Antibody side chains at a glycine-rich site on a galactitol-specific IIB component

A glycine-rich loop offers a binder few side chains to grip. Its exposed backbone needs polar partners when water is displaced, while any nonpolar surface beside it needs a close fit. The site examined here, on the galactitol-specific phosphotransferase enzyme IIB component from the Terrabacteria group, posed both problems for an antibody Fv. All structures and binding effects described below were computed, and none was measured.

Target sequence: MKKQIIVACGGGIATSTIIASKVEKILEDNKIDASIIQCRVSEIDSHKDNADLIISSANLKKDYGVPVLQAISFISGVGVEETRKKIIEILKK

Starting Fv sequence: VH: EVQLVQSGAEVKKPGASVKVSCKASGYTFTSYATHWVRQAPGQGLEWIGYIELEYDEITYRRKFQGRVTMTADTSTSTVYMELSSLRSEDTAVYYCARVIDSKGGFDALEYWGQGTLVTVSS VL: DVQVTQSPSSLSASVGDRVTITCRSSQSLLLNGERNGLSWYLHKPGKAPQLLIYEGSNRASGVPDRFSGSGSGTDFTLTISSLQPEDFATYYCQQWYIHPYTFGQGTKVEIK

A model of the two together, with the target as the first chain:
Amino acid sequence: MKKQIIVACGGGIATSTIIASKVEKILEDNKIDASIIQCRVSEIDSHKDNADLIISSANLKKDYGVPVLQAISFISGVGVEETRKKIIEILKK
Amino acid sequence: EVQLVQSGAEVKKPGASVKVSCKASGYTFTSYATHWVRQAPGQGLEWIGYIELEYDEITYRRKFQGRVTMTADTSTSTVYMELSSLRSEDTAVYYCARVIDSKGGFDALEYWGQGTLVTVSS
Amino acid sequence: DVQVTQSPSSLSASVGDRVTITCRSSQSLLLNGERNGLSWYLHKPGKAPQLLIYEGSNRASGVPDRFSGSGSGTDFTLTISSLQPEDFATYYCQQWYIHPYTFGQGTKVEIK
């Protein structure tokens, strides 16, 4: 079954594009079959029922019933490897 | 009524810094990103960067990295852009602009300040 | 960086003319198969830019019906169906899909 990842950021679509690009690279490098949906934080609820993972630069407080990962490291450049490992761990379960 | 009111024109010498203010009113200041855009004489619009306060996201165009700093004072609803090591090429009208949509999702620039002319001359 | 290139760079027109301006992106600006990260602005000397169109085709609040946007992905068009005296200005497209945000070089619409 193909995985689906939501990438949502408070700073706008272009910020989520940065994160989505880094996630796409991780998927390729680890041969994980997944699709990415970019949206605003306010739109997550519209997509969550089919999602396996939510990734955001923001610290999301709401319980979406799907694993949530804050990936500010992809914007800041600090802690990128730890974030990468968490993504792989969640998606390979 | 959404308004963005910028500080007045500045004349600077090469090597100096300028700090332009952009005071916001008529909306929840921390809920929207504020962008800075400039136009040099005879040139088109050039994006400089943005500051977003809810999630503390600040991004600068690469050519300005290291010379530009964007800050905000939430108590006065004011965004600042400081540009250092000024050169004659930095002569331009500088605009602040707020993104469209109260939810902060679209990055189209709906409300603009009146512009601040910064002149860099020896 | 994503380049957005406008055509033409300038044009001369008369009041009442239909004007079209194109904006071409070096890569697709289409998000999730439905939303385009592209806006159109009007700019007159001495005034702030004015948002006309967002997401490729949506008119901003207060923008007259004569302005319309069309296109998707890489190719976008701004159309002014019947040019008015206040429409003589420079027009810019802007992409906001990928950092850095970029503007087209502008299209100056002048009175013939």

Residues were numbered sequentially along each chain, without an antibody numbering scheme, and binder residues are marked heavy or light. Each trial was made on the best design so far, the incumbent, and compared with it.

Trial 1 changed W to Y at light position 96 and H to L at light position 99. The predicted effect was positive, and both mutations were carried forward. Light W96 had packed against target I13, whereas the tyrosine only grazed target A14. The leucine kept the histidine's contacts with target A14 and I18, lost that with T15, and added a backbone hydrogen bond to A14. An aliphatic side chain may have suited this nonpolar helical surface, although neither mutation was tested alone.

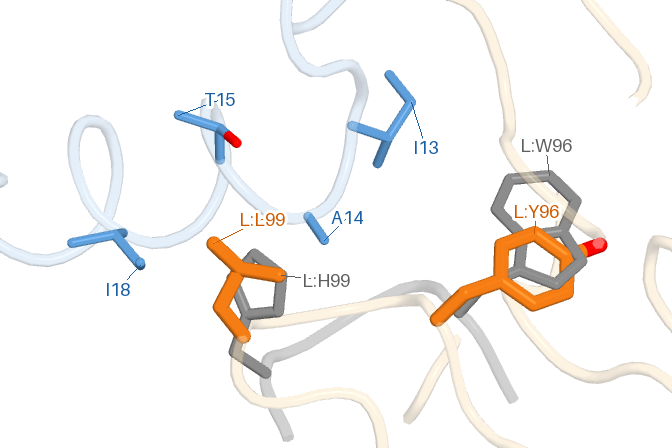
Light W96 to Y and H99 to L beside target I13, A14, T15 and I18, with old side chains gray, new ones orange and target residues blue. These views use one predicted model apiece and draw its polar contacts as dashes; the discussion ignores those that don't recur across predictions.

Trial 2 combined E to S at heavy position 52 with G to Y at heavy position 105 and was expected to reduce affinity. The serine lost the glutamate's contact with target G10. The tyrosine lay against target I13, C39 and R40 and hydrogen-bonded to the backbone of Q38 and C39, but the glycine's backbone bond with I13 disappeared. The added contacts apparently did not repay the losses.

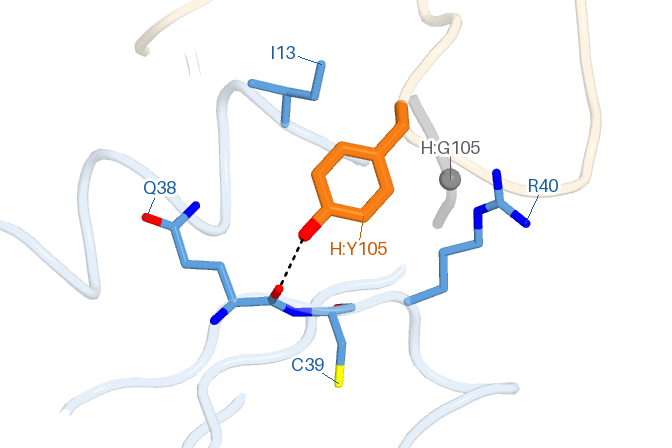
Heavy G105 to Y with target I13, Q38, C39 and R40.

In trial 3, E to D at heavy position 52 and L to D at light position 99 were together computed to be unfavorable. The shorter heavy D52 only brushed target G10 and G11. Light D99 kept the leucine's contacts but set a charge against nonpolar target A14 and I18, a plausible cost despite new hydrogen bonds from heavy Y55 and D56 to target N59.

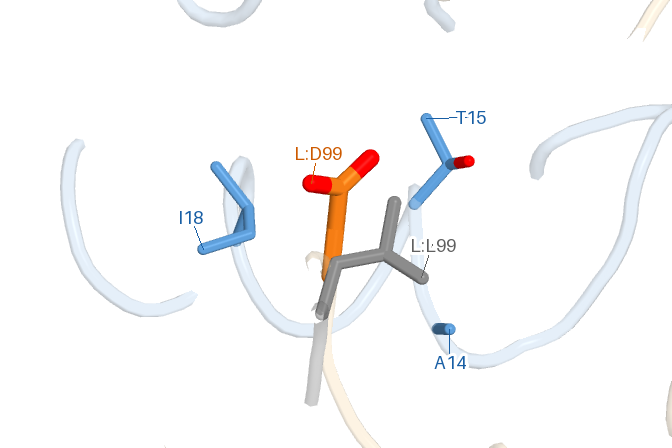
Light L99 to D with target A14, T15 and I18.

Trial 4 introduced L to N at light position 31 and N to Q at light position 32. The variant was predicted to bind much more weakly. Light L31 had rested on target I13 and Q38, and light N32 had bonded to the Q38 backbone. No reliable complex was obtained, so disruption of these contacts could only be inferred.

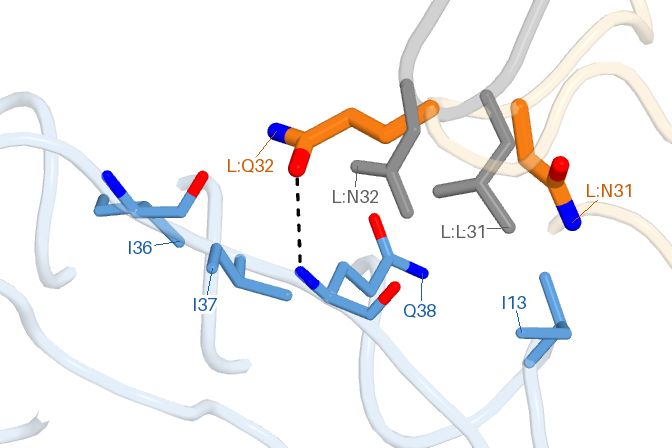
Light L31 to N and N32 to Q with target I13, I36, I37 and Q38.

Trial 5 paired R to Y at light position 35 with Y to D at light position 97, and the predicted effect was strongly negative. Light R35 had sat near the like charge of target R40, while light Y97 had packed against target T17 and bonded to it through its own backbone. Any relief of repulsion appeared insufficient, and the variant could not be placed with confidence.

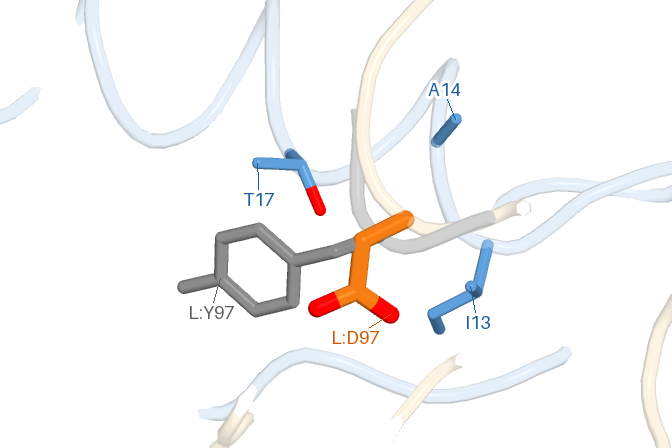
Light Y97 to D with target I13, A14 and T17.

In trial 6, F to S at heavy position 106 and L to V at light position 99 were expected to reduce affinity sharply. The phenylalanine had covered target I13, and the leucine target A14 and I18. Both replacements offered less nonpolar surface, but the binding geometry was too uncertain to locate the cost.

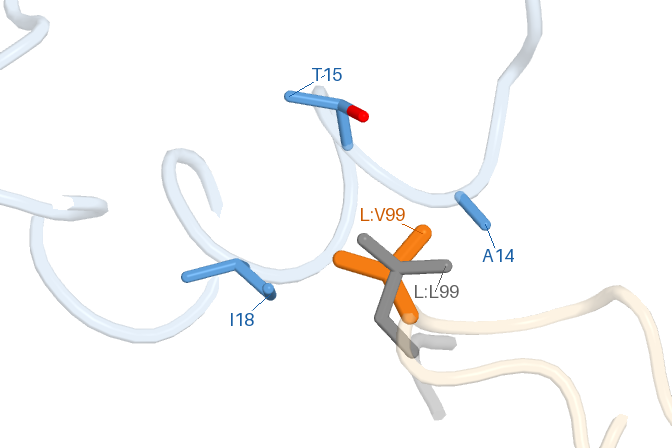
Light L99 to V with target A14, T15 and I18.

Trial 7 made one mutation, Y to R at light position 97, which was computed to be highly unfavorable. No dependable pose emerged. A flexible cation may have been a poor substitute for the ring that had lain against target T17.

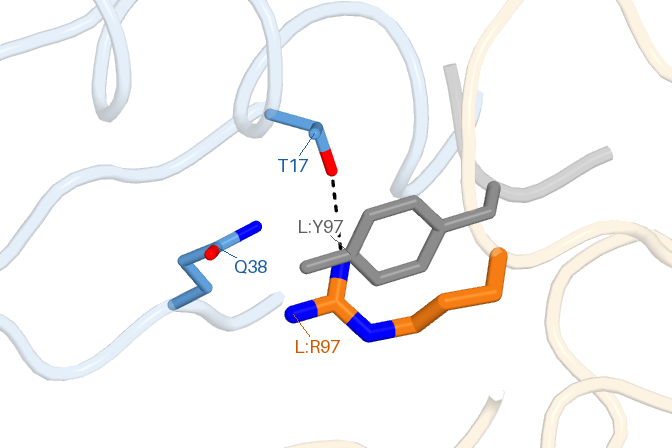
Light Y97 to R with target T17 and Q38.

Trial 8 changed F to D at heavy position 106 and G to A at light position 37. This variant was predicted to bind more tightly and became the incumbent. The aspartate gave up packing on target I13 for a marginal contact with target R40, whose charge it may have complemented. The alanine just reached target I13, where glycine had made no stable contact. Elsewhere, heavy Y55 and D56 gained hydrogen bonds to target N59, and heavy E52 left target G10. Neither mutation could be credited separately.

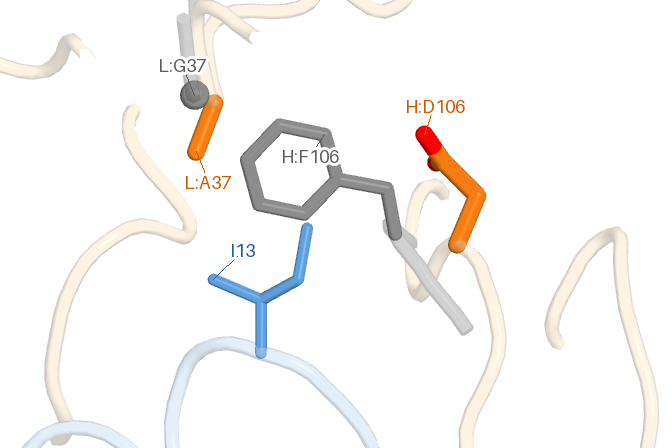
Heavy F106 to D and light G37 to A with target I13.

For trial 9, Y to D at heavy position 55 accompanied Y to W at light position 97, with a strongly negative predicted effect. Heavy Y55 had spanned target G10, V41, A58 and L60, a largely nonpolar patch that aspartate would probably cover poorly. The larger ring at light 97 might also have fitted badly against target T17, but no trustworthy pose distinguished these explanations.

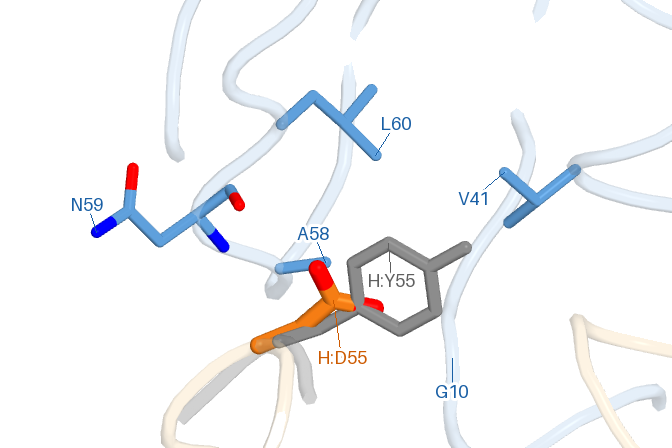
Heavy Y55 to D, laid onto the earlier design's pose, with target G10, V41, A58, N59 and L60.

Trial 10, L to W at light position 99, was expected to reduce affinity greatly. Tryptophan retained packing on target A14, T15 and I18 and reached I75, but lost the backbone bond with A14. Heavy Y55 and D56 also lost their bonds to target N59. The bulky ring may have shifted the Fv enough to disturb both chains.

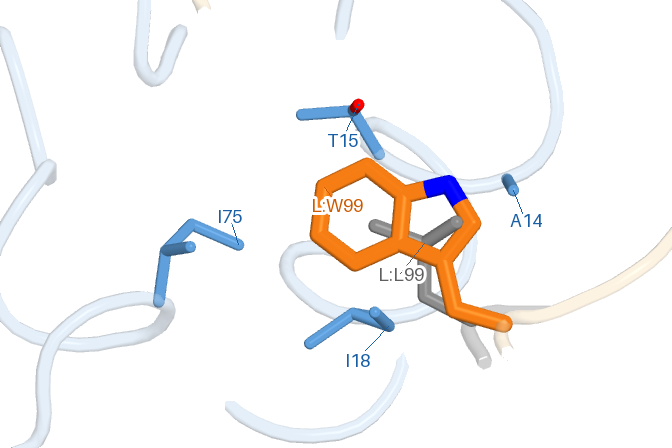
Light L99 to W with target A14, T15, I18 and I75.

Trial 11 changed E to F at heavy position 57, and the variant was predicted to bind far more weakly. The glutamate had hydrogen-bonded to target S57 and the backbone of G10 and G11. Phenylalanine, whose side chain cannot make such bonds, lay against target I75 instead, and heavy Y55 lost several contacts. The glycine-rich loop appeared to need a polar partner here.

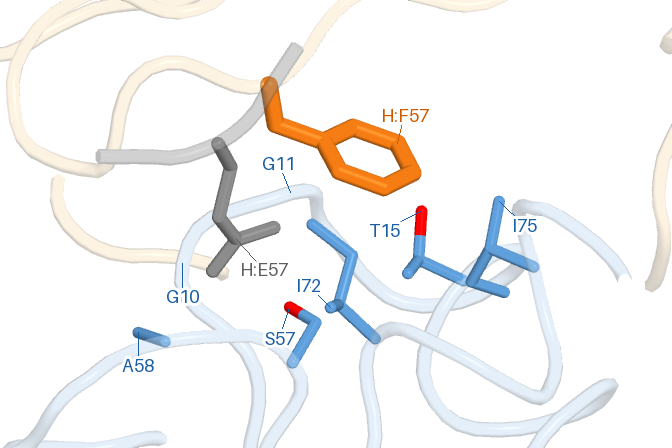
Heavy E57 to F with target G10, G11, S57, A58 and I75.

In trial 12, Y to N at heavy position 50 and I to S at light position 98 were computed to be very unfavorable. Asparagine scarcely reached target G11 and lacked the tyrosine's bond to target T15. Serine kept contact with target T17 but not I18, and heavy D56 parted from target N59. Reduced packing at either mutated position could have contributed.

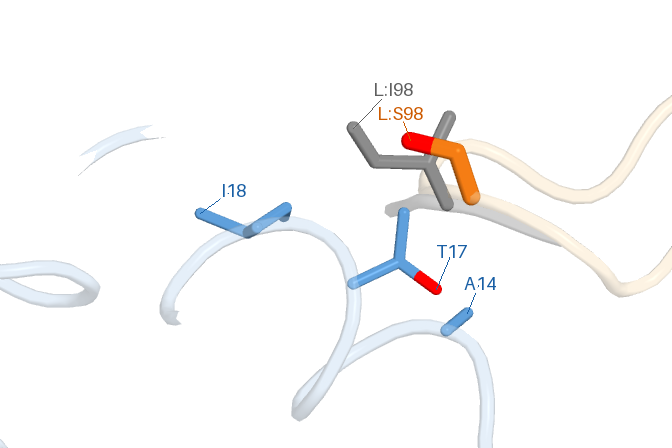
Light I98 to S with target A14, T17 and I18.

Trial 13 combined K to T at heavy position 103 with D to E at heavy position 107. Its predicted effect was large and negative. Threonine touched target G10 but lost the lysine's backbone bond with target V41. Heavy D107 had bonded to the backbone of both target I13 and A14, whereas glutamate held only I13, and the bonds to target N59 also disappeared. Carboxylates suit the exposed amides at the start of a helix, and the extra methylene may have spoiled that geometry.

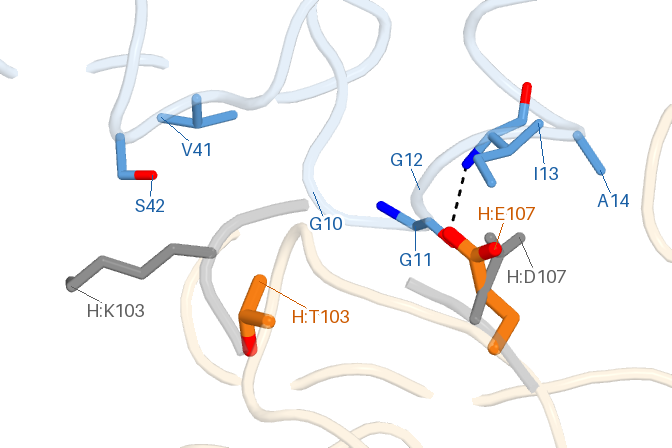
Heavy K103 to T and D107 to E with target G10, G12, I13, A14 and V41.

In trial 14, E to T at heavy position 54 and D to Y at heavy position 107 were expected to reduce affinity severely. Heavy E54 had bonded to target K61 through its backbone, which threonine could in principle preserve. Removal of the carboxylate beside target I13 and A14 was thus the likelier cause, although the complex could not be modelled reliably.

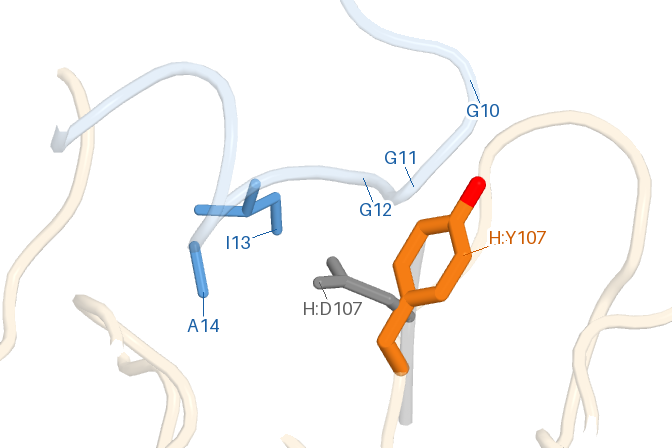
Heavy D107 to Y with target G10, G11, G12, I13 and A14.

Trial 15 tested Y to N at light position 97, and binding was predicted to be much weaker. Again there was no convincing pose. Small, charged and larger aromatic replacements had all fared badly, two of them alone, suggesting a specific fit for tyrosine. Its modest contact with target T17 did not fully explain this sensitivity.

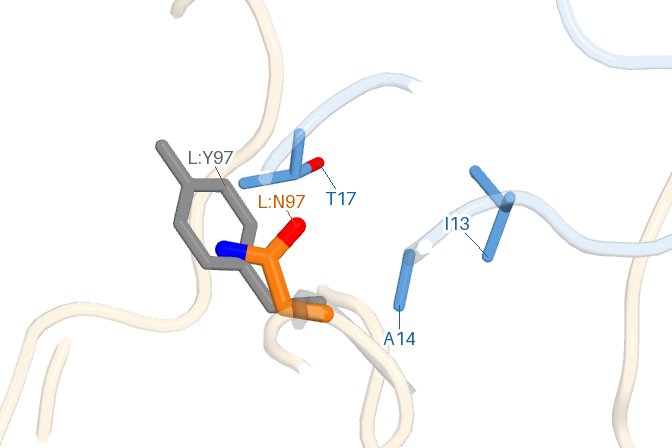
Light Y97 to N with target I13, A14 and T17.

Trial 16 joined D to Y at heavy position 56 with R to E at light position 35 and was computed to be unfavorable. Neither new residue held a lasting contact, so the aspartate's bond to target N59 and the arginine's packing on target I13 were lost, along with backbone bonds from heavy Y55 and K103. Reversing the charge near target R40 produced no salt bridge.

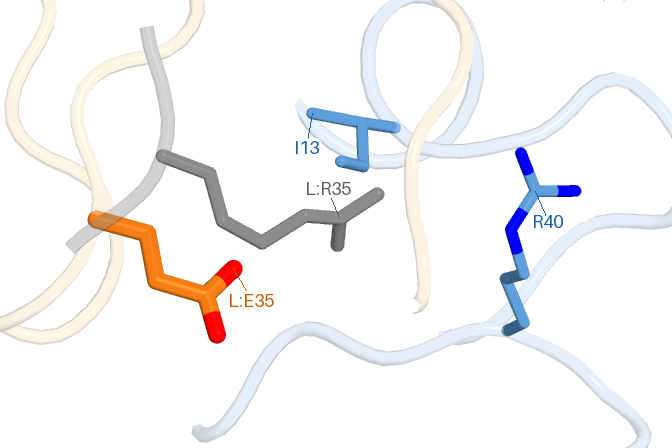
Light R35 to E with target I13 and R40.

Trial 17, Y to F at heavy position 50, was expected to enhance affinity and was retained. The ring stayed against target G11, while the hydrogen bond to target T15 disappeared. The contacts alone did not explain the gain, though burying the hydroxyl may have cost more than its bond returned.

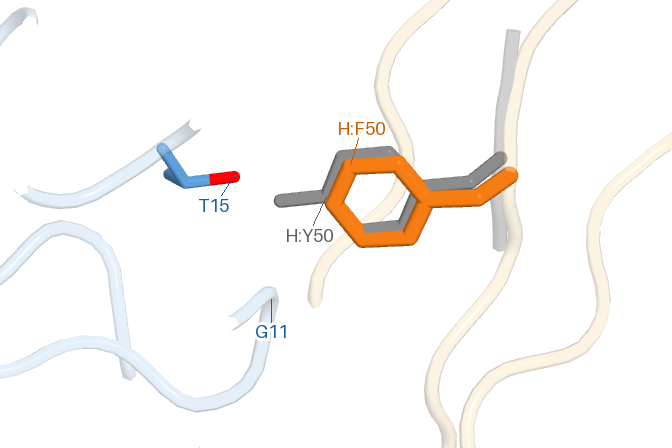
Heavy Y50 to F with target G11 and T15.

This variant was the best overall, carrying heavy F50 and D106 and light A37, Y96 and L99. It was predicted to bind far more tightly than the starting design, with moderate confidence in the modelled interface.

Final Fv sequence: VH: EVQLVQSGAEVKKPGASVKVSCKASGYTFTSYATHWVRQAPGQGLEWIGFIELEYDEITYRRKFQGRVTMTADTSTSTVYMELSSLRSEDTAVYYCARVIDSKGGDDALEYWGQGTLVTVSS VL: DVQVTQSPSSLSASVGDRVTITCRSSQSLLLNGERNALSWYLHKPGKAPQLLIYEGSNRASGVPDRFSGSGSGTDFTLTISSLQPEDFATYYCQQYYILPYTFGQGTKVEIK

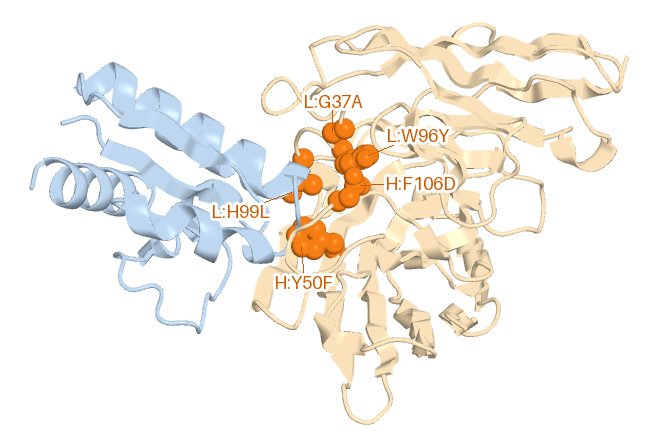
The whole final complex, with the target pale blue, the binder pale orange and side chains that differ from the start as orange spheres.

Taken together, the predictions favored carboxylates against the target's exposed backbone, with heavy E57 at target G10 and G11 and the shorter heavy D107 at target I13 and A14. Around these, they favored aromatic packing from heavy F50 and Y55 and a polar link from heavy D56 to target N59. Heavy D101 formed a salt bridge with target R40 in the final model but was never varied. Along the target helix, the preferred surface was tyrosine at light 97 and medium-sized aliphatic side chains at light L31, I98 and L99.

The clearest changes to avoid, each tested alone, were phenylalanine at heavy 57, tryptophan at light 99, and arginine or asparagine at light 97. Paired mutations argued more tentatively against lengthening heavy D107, shrinking the packing residues or placing a charge at light 99. In these models, added bulk did not compensate for lost hydrogen bonds to the target's backbone.